# Binder replacements against a Verrucomicrobiota acetyltransferase

The target is an acetyltransferase, a ribosomal protein N-acetylase, from Verrucomicrobiota.

Target sequence: MPLATRSAASSSLRLRQWRDADLAPFTAMNADADVMRFFLKRLTHDESAALMQRFRDGIEQRGWGLWAVEVDGEFAGLAGLNEPAWETHFTPCVEIGWRFHKKFWGRGIAFAAASMAMTYARDTLRLPELVAFTTETNLCSRRLMERLGFSRNPHDDFPHPAVPENHPLRPHVLYRKRWE

Starting minibinder sequence: MIRVEVDDMTLEGGRYTFELRLRRGGSSRIVRIAFSERNLSKSFGMADILDFQAAAFAASDDEEDVDVDLDLD

The two are predicted to dock like this:
């Protein structure tokens, strides 16, 4: 395994509350076909604005949520924790998720951001478990879940209730991280 | 009841900093907990620090910010 290269002088990663200036880059990210490949559709500006407001309000209300992620002062995407509103065999739960502009892929950013959110979940929220899920074919996200110490039981696989029946993205896999 | 919120979480220069706000109604106290990247998976002292600071805040309502560096001890 190669040694991690540290770029202390050039790197700063921050998870924070959303601000108005985030909307433009968030909209651009959600309109990108590569970023949105494993979601039902790309988002319009108005859809991105509504989603950003929901995340912002969630953090204001709970003190935690899906945070804006900033790299060297530039909006890079989102990472954090969420409580899905829909019902399935593993809800209620706290999930971890992330989504980054492709400019920031392959740089270890998602791993570091998710690790910070996981530390908060374990030590501040004292959660016994987190879940992560994605469509079956999203191999990159599945590998990241495994790197973060999540594991999958195939009996937990589920059809995502918000994805139309027969849609190729409907089969989902569930990963769990449990702490003592 | 004291609510714990995240103001900021950063990684810079191989060090993590968690800026957490303890809130009690209109009063709050910021607790900043820092440690090196190599201790991230252990995060062994953060929960204890938060328990202590929450109890102290509940008892005195002192809003003075607290900085804790887990790598120093």
């Amino acid at each position: 395994m190669p040694l991690a290269t540290r770029s202390a002088a050039s790197s700063s990663l921050r998870l924070r509350q959303w601000r108005d200036a985030d909307l433009a880059p968030f909209t651009a990210m959600n309109a990108d076909a590569d970023v949105m490949r494993f979601f039902l559709k790309r988002l319009t500006h108005d859809e991105s604005a509504a989603l950003m407001q929901r995340f912002r309000d969630g953090i204001e209300q709970r003190g935690w949520g899906l945070w804006a992620v900033e790299v060297d002062g530039e909006f890079a995407g989102l990472a954090g924790l969420n409580e899905p509103a829909w019902e399935t065999h593993f809800t209620p739960c706290v999930e971890i998720g992330w989504r980054f502009h492709k400019k920031f892929w392959g740089r270890g950013i998602a791993f570091a951001a998710a690790s910070m959110a996981m530390t908060y979940a374990r030590d501040t929220l004292r959660l016994p478990e987190l879940v992560a899920f994605t469509t079956e074919t999203n191999l990159c996200s599945r590998r990241l879940m495994e790197r973060l110490g999540f594991s999958r039981n195939p009996h937990d696989d589920f059809p995502h209730p918000a994805v139309p029946e027969n849609h190729p993205l409907r089969p989902h896999v569930l990963y769990r991280k449990r702490w003592e | 009841m004291i609510r714990v919120e995240v103001d900021d979480m950063t990684l810079e220069g191989g060090r993590y900093t968690f800026e957490l706000r303890l809130r009690r109604g209109g009063s709050s106290r910021i607790v900043r907990i820092a440690f090196s990247e190599r201790n991230l998976s252990k995060s062994f002292g953060m929960a204890d620090i938060l328990d202590f600071q929450a109890a102290a805040f509940a008892a005195s309502d002192d809003e003075e910010d607290v900085d804790v560096d887990l790598d120093l001890d």

All structures and binding effects described here are computed, not measured.

## The first strand and target Arg14

What does V6Y+D8G do to the starting binder's affinity for the target? It lowers predicted affinity. Both replacements sit in the binder's first strand. Tyr6 keeps the contacts of Val6 with target Gly63, Trp67 and Tyr120 and adds hydrogen bonds to the backbone of target Leu15 and Arg16, while Gly8 gives up the salt bridge from Asp8 to target Arg14. A bulky ring or a flexible glycine could unsettle the strand. The template, meaning the best design so far, remains the starting sequence.

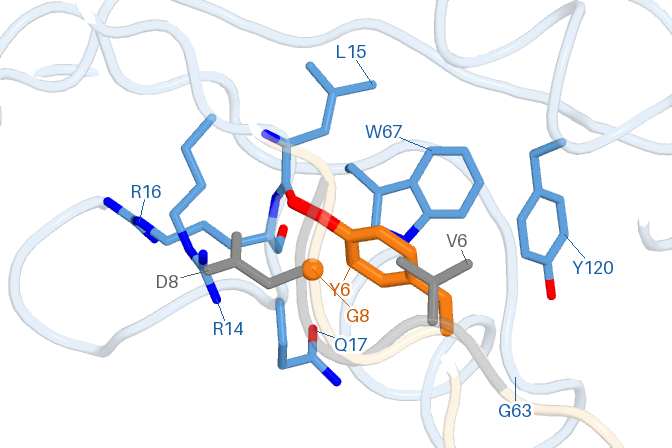
V6Y+D8G near target Arg14, Trp67 and Tyr120, with old side chains in gray, new ones in orange and target residues in blue. Only one of the repeated predictions is pictured each time, with dashes for its possible hydrogen bonds; the text counts only contacts that most of the models share.

Briefly, how does D8S affect binding? It greatly improves predicted binding. Binder Ser8 still lies against target Arg14, though without the salt bridge, and among other shifts binder Met9 now reaches target Tyr120. Serine generally suits a strand better than aspartate or glycine, which may matter more here than pairing charges. This variant becomes the template.

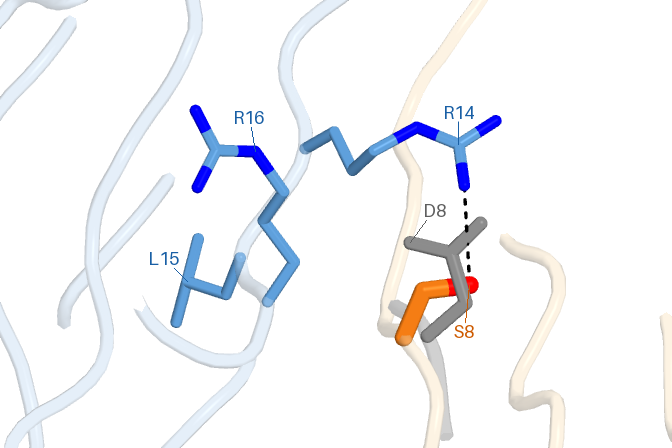
D8S beside target Arg14, Leu15 and Arg16.

## Around target Tyr120 and Gly63

If L20F were the only difference from the template, would binding remain the same? Yes, it is predicted to stay about the same. In the binder's second strand, Leu20 touches target Tyr120, and the larger Phe20 also reaches target Thr124. However, the backbone hydrogen bond between binder Val6 and target Gly63 disappears, so gains and losses may cancel. The replacement is not kept at this step.

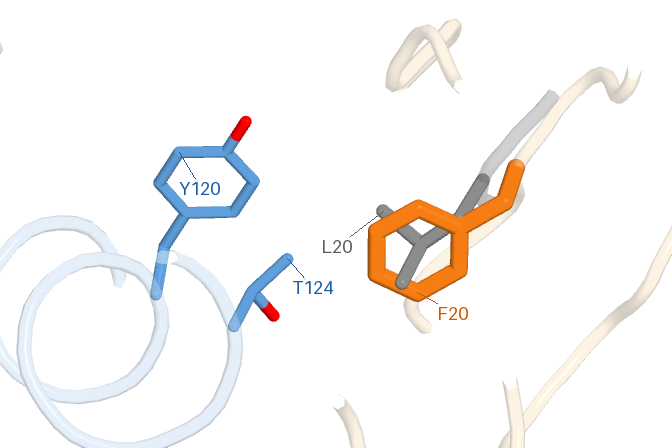
L20F beside target Tyr120 and Thr124.

What does V6A+L20F do to affinity? It lowers the computed affinity. Binder Phe20 again spans target Tyr120 and Thr124, and Ala6 retains valine's partners, target Gly63, Trp67 and Tyr120. Since L20F alone changes little on this template, the loss points to V6A. A lone methyl group probably fills the space beside the two aromatic rings less well. Neither replacement is adopted.

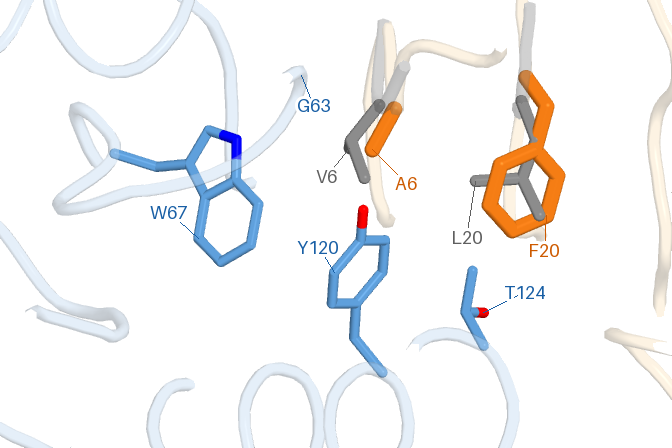
V6A+L20F with target Gly63, Trp67, Tyr120 and Thr124.

In short, what does E5L+D7E mean for binding? It improves modelled binding. Leu5, in the binder's first strand, rests against target Gly63 as Glu5 does, and Glu7, like Asp7, only grazes target Leu15, Arg16 and Gln17. Elsewhere, binder Arg23 gains a salt bridge with target Glu60. Removing a negative charge near that glutamate plausibly helps, although neither replacement is tested alone. Both enter the template.

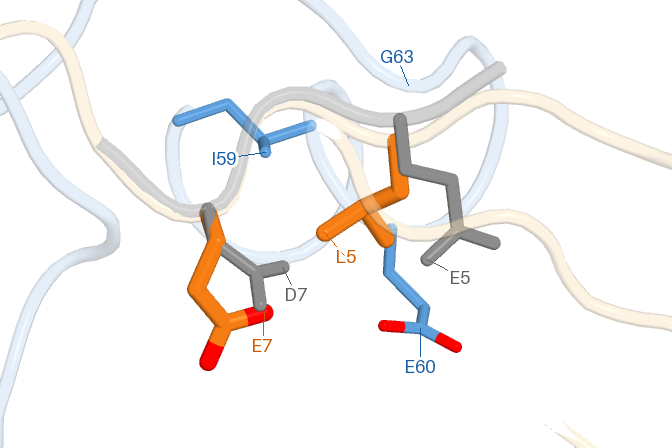
E5L+D7E, shown with target Ile59, Glu60 and Gly63.

Would binding stay the same if the template carried L20F+F44G? No, it is predicted to increase. Binder Phe20 adds target Thr124 to the Tyr120 contact that leucine makes, and binder Ala47 also settles against Thr124. Position 44, in the binder's first helix, only skims target Asp123 as either phenylalanine or glycine. Closer packing around Thr124 may contribute, but L20F alone is neutral on the earlier template, so the credit belongs to the pair. Both are carried forward.

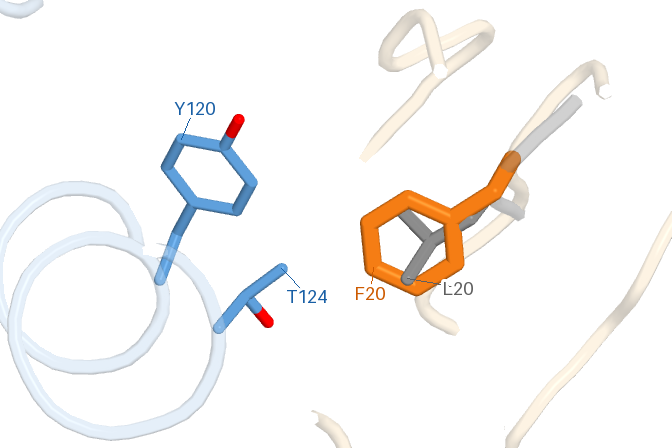
The L20F replacement of this pair, with target Tyr120 and Thr124.

## Along the target strand and at the margins

What happens to affinity with E7M+E37R? Predicted affinity falls. Binder Met7 is as peripheral to target Leu15, Arg16 and Gln17 as Glu7 is, and binder loop position 37 has no lasting target contact with either side chain. Binder Ala47 loses its packing against target Thr124, but the contacts offer no clear explanation. The template is unchanged.

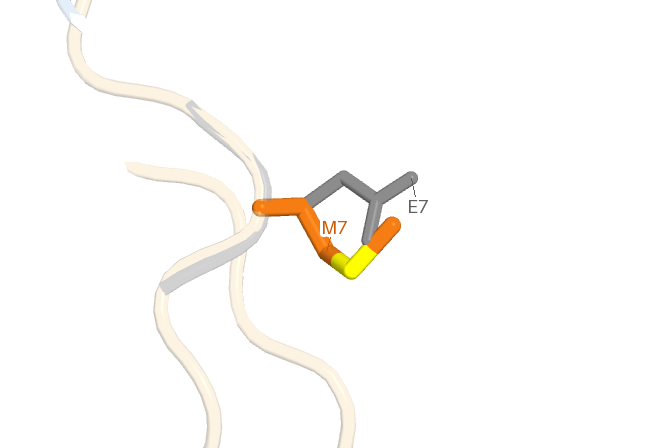
E7M, with no target residue near enough to be drawn.

How about R3Y+M9V and binding? The pair impairs predicted binding. Binder Met9 lies against target Leu15, Trp67, Met116 and Tyr120. Val9 keeps the backbone hydrogen bond with Leu15, but its short side chain reaches only Met116. Binder Tyr3 extends the hydrogen bonding of Arg3 from the backbone of target Glu60 and Gln61 to that of Ile59 and Gly63 as well. Lost hydrophobic packing at position 9 is the likelier cause, though this step does not isolate it. Both are set aside.

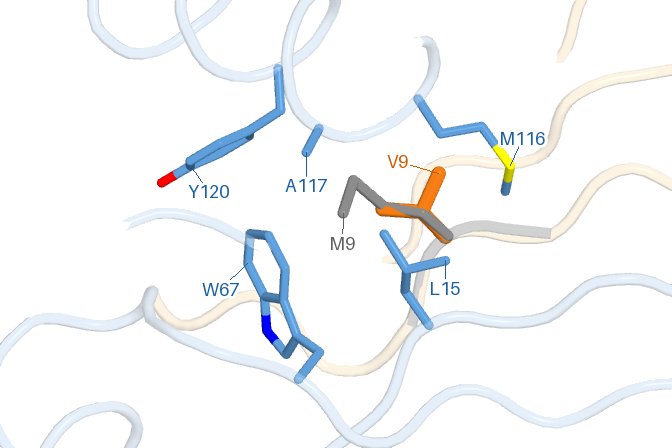
M9V among target Leu15, Trp67, Met116, Ala117 and Tyr120.

With E19D as the only change, would binding remain the same? Yes, the prediction is about the same. Glu19, in the binder's second strand, merely brushes target Arg14, and the shorter Asp19 keeps the charge but has no consistent target partner. There seems to be little to lose here. The template keeps Glu19.

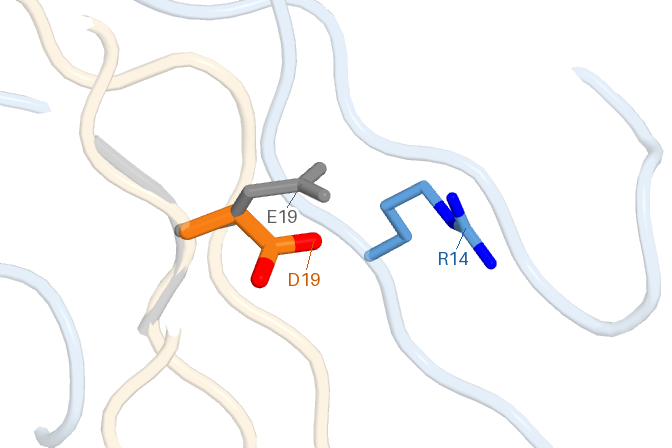
E19D near target Arg14.

## The aromatic patch and the target helix

What does V6L+A47S do to affinity for the target? It lowers predicted affinity sharply. Binder Leu6 retains valine's contacts with target Gly63, Trp67 and Tyr120. In the binder's helix, Ala47 makes a backbone hydrogen bond with target Asp123 and nestles against Thr124 and Arg126, whereas Ser47 hardly meets that surface. Binder Leu50 also loses target Thr124. A polar hydroxyl may suit this snug spot poorly, or leucine may be the wrong shape for position 6. Neither is kept.

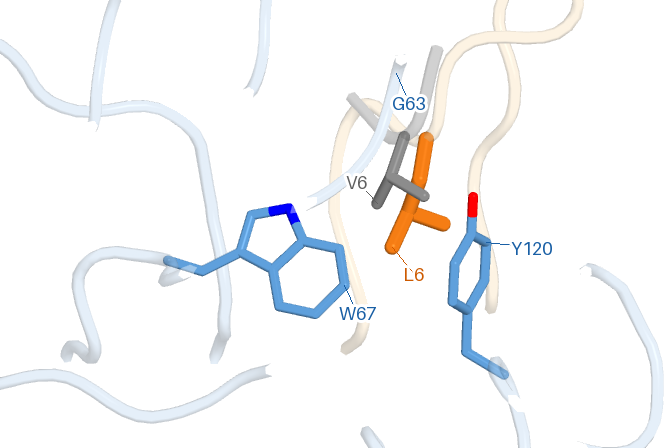
V6L with target Gly63, Trp67 and Tyr120.

Briefly, what is the effect of V6I on binding? It impairs computed binding. Binder Ile6 still touches target Trp67 and Tyr120 but loses the backbone hydrogen bond with target Gly63. Binder Leu5 also loses target Glu60 and Gly63, and binder Met9 loses target Tyr120. One extra carbon seems enough to displace the strand. Together with the alanine result, this suggests a space sized for valine, which stays.

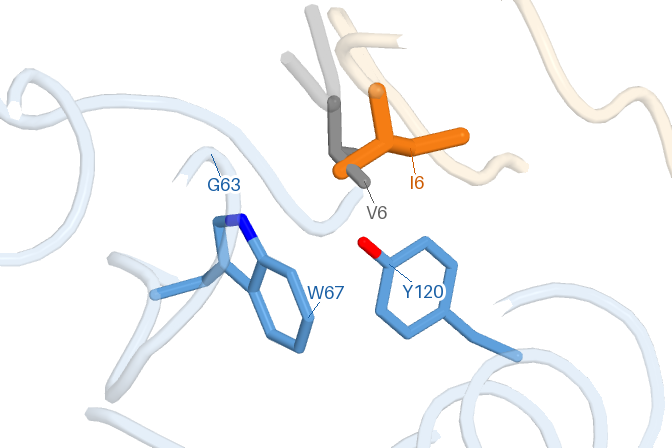
V6I beside target Gly63, Trp67 and Tyr120.

If K42S+G44F were all that differed from the template, would binding hold steady? No, it is expected to decrease. In the binder's helix, Lys42 has no regular target partner, while Ser42 bonds through its backbone to target Arg122. Like Gly44, the restored Phe44 scarcely reaches the target. Meanwhile, binder Ser43 loses its hydrogen bond to target Asp123, and binder Phe20 loses target Thr124. The ring may alter how the helix sits, but K42S could also be responsible. The template keeps Lys42 and Gly44.

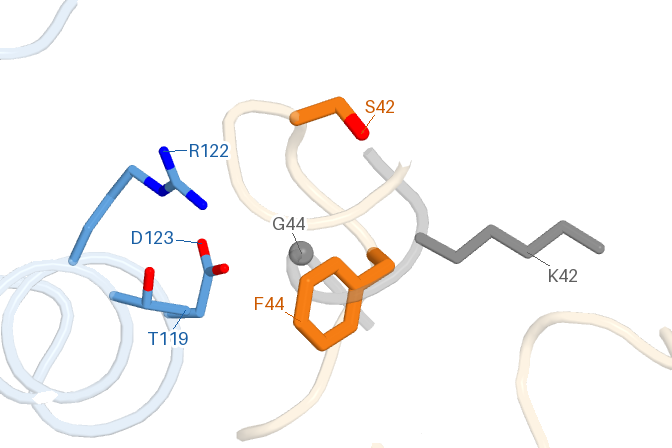
K42S+G44F near target Thr119, Arg122 and Asp123.

## Toward the ends of the binder strands

What does L5V do to affinity? It leaves predicted affinity essentially unchanged. Binder Leu5 lies against target Glu60 and Gly63, whereas Val5 meets Ile59 and Gly63, and binder Arg3 gains a salt bridge with target Glu60. Either nonpolar side chain appears to suit this spot. Leu5 stays in the template.

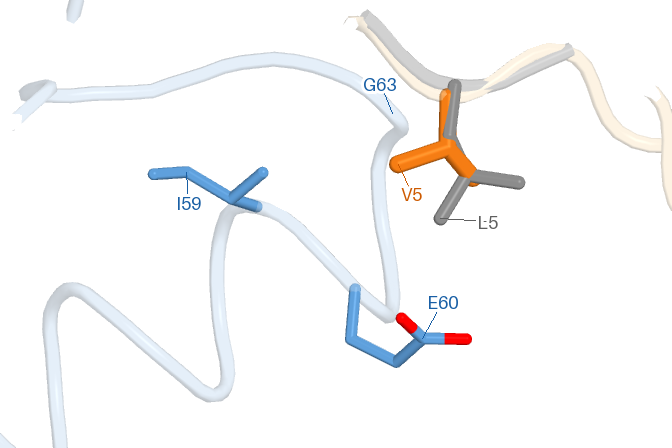
L5V with target Ile59, Glu60 and Gly63.

In brief, how does binding respond to Y16S? Modelled binding weakens. Tyr16, in the binder's second strand, rests on target Met116, which the small, polar Ser16 can hardly reach. Aromatic rings pack well against methionine, and a new contact from binder Phe18 to Met116 apparently does not make up for the loss. Tyr16 is retained.

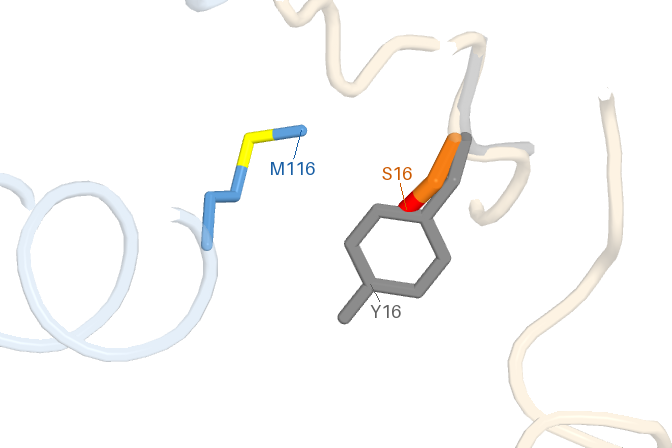
Y16S beside target Met116.

Would E12D alone leave binding as it is? Yes, predicted binding is about the same. Binder Glu12 and Asp12 both touch target Ser12 from the first strand and carry the same charge, so the extra length seems unimportant. The template keeps Glu12.

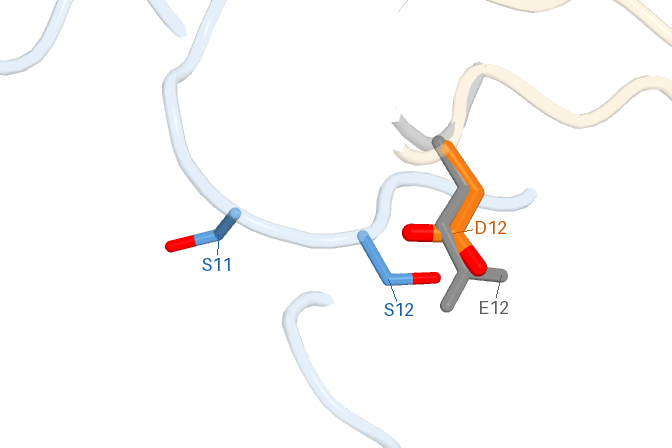
E12D near target Ser11 and Ser12.

What does R3N do to affinity for the target? It leaves computed affinity roughly unchanged. Binder Arg3 hydrogen-bonds to the backbone of target Glu60 and Gln61, while the shorter Asn3 only grazes Gln61. Binder Arg23 picks up a bond to the Glu60 backbone, which may compensate. Arg3 remains.

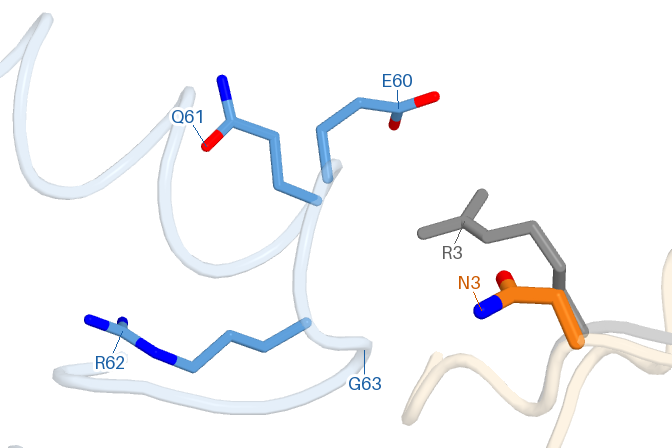
R3N with target Glu60, Gln61, Arg62 and Gly63.

## The whole interface

The best design overall carries E5L+D7E+D8S+L20F+F44G and is predicted to bind far better than the start, with a confidently modelled interface.

Final sequence: MIRVLVESMTLEGGRYTFEFRLRRGGSSRIVRIAFSERNLSKSGGMADILDFQAAAFAASDDEEDVDVDLDLD

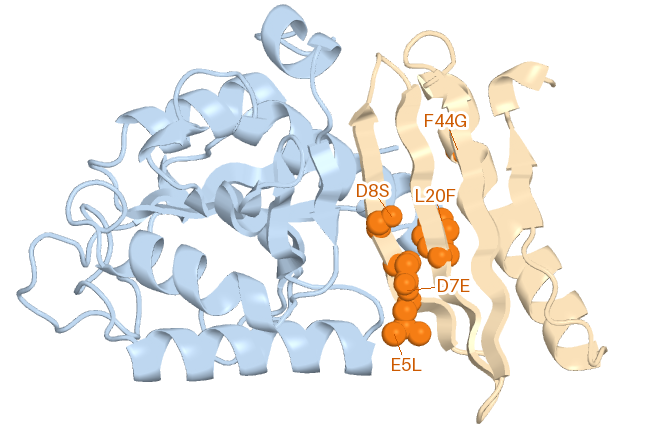
The final complex, with the target in pale blue, the binder in pale orange and side chains that differ from the start as orange spheres.

The predictions favor a binder strand whose positions 6, 9 and 11 form backbone hydrogen bonds with target Gly63, Leu15 and Leu13, respectively. They prefer valine at 6, against target Trp67 and Tyr120, and probably a long hydrophobic side chain such as methionine at 9. Serine is strongly preferred over aspartate at 8, despite the lost salt bridge, and either leucine or valine serves at 5.

Along the target helix, the favored design lays aromatic residues at binder positions 16, 18 and 20 across target Met116, Thr119, Tyr120 and Thr124, with the clearest support for Tyr16. Its own helix fits a small Ala47 and a nonpolar Leu50 against target Thr124 and bonds Ser43 to target Asp123. Salt bridges join binder Asp48 and Asp51 to target Arg126 and binder Arg23 to target Glu60, though no step tests them directly. Binder positions 3, 12 and 19 tolerate the shorter polar residues tried.

The predictions argue against enlarging or shrinking binder Val6 and against removing the ring at 16. Less certainly, since these come only in pairs, they disfavor glycine at 8, a short side chain at 9, phenylalanine at 44 and serine at 47.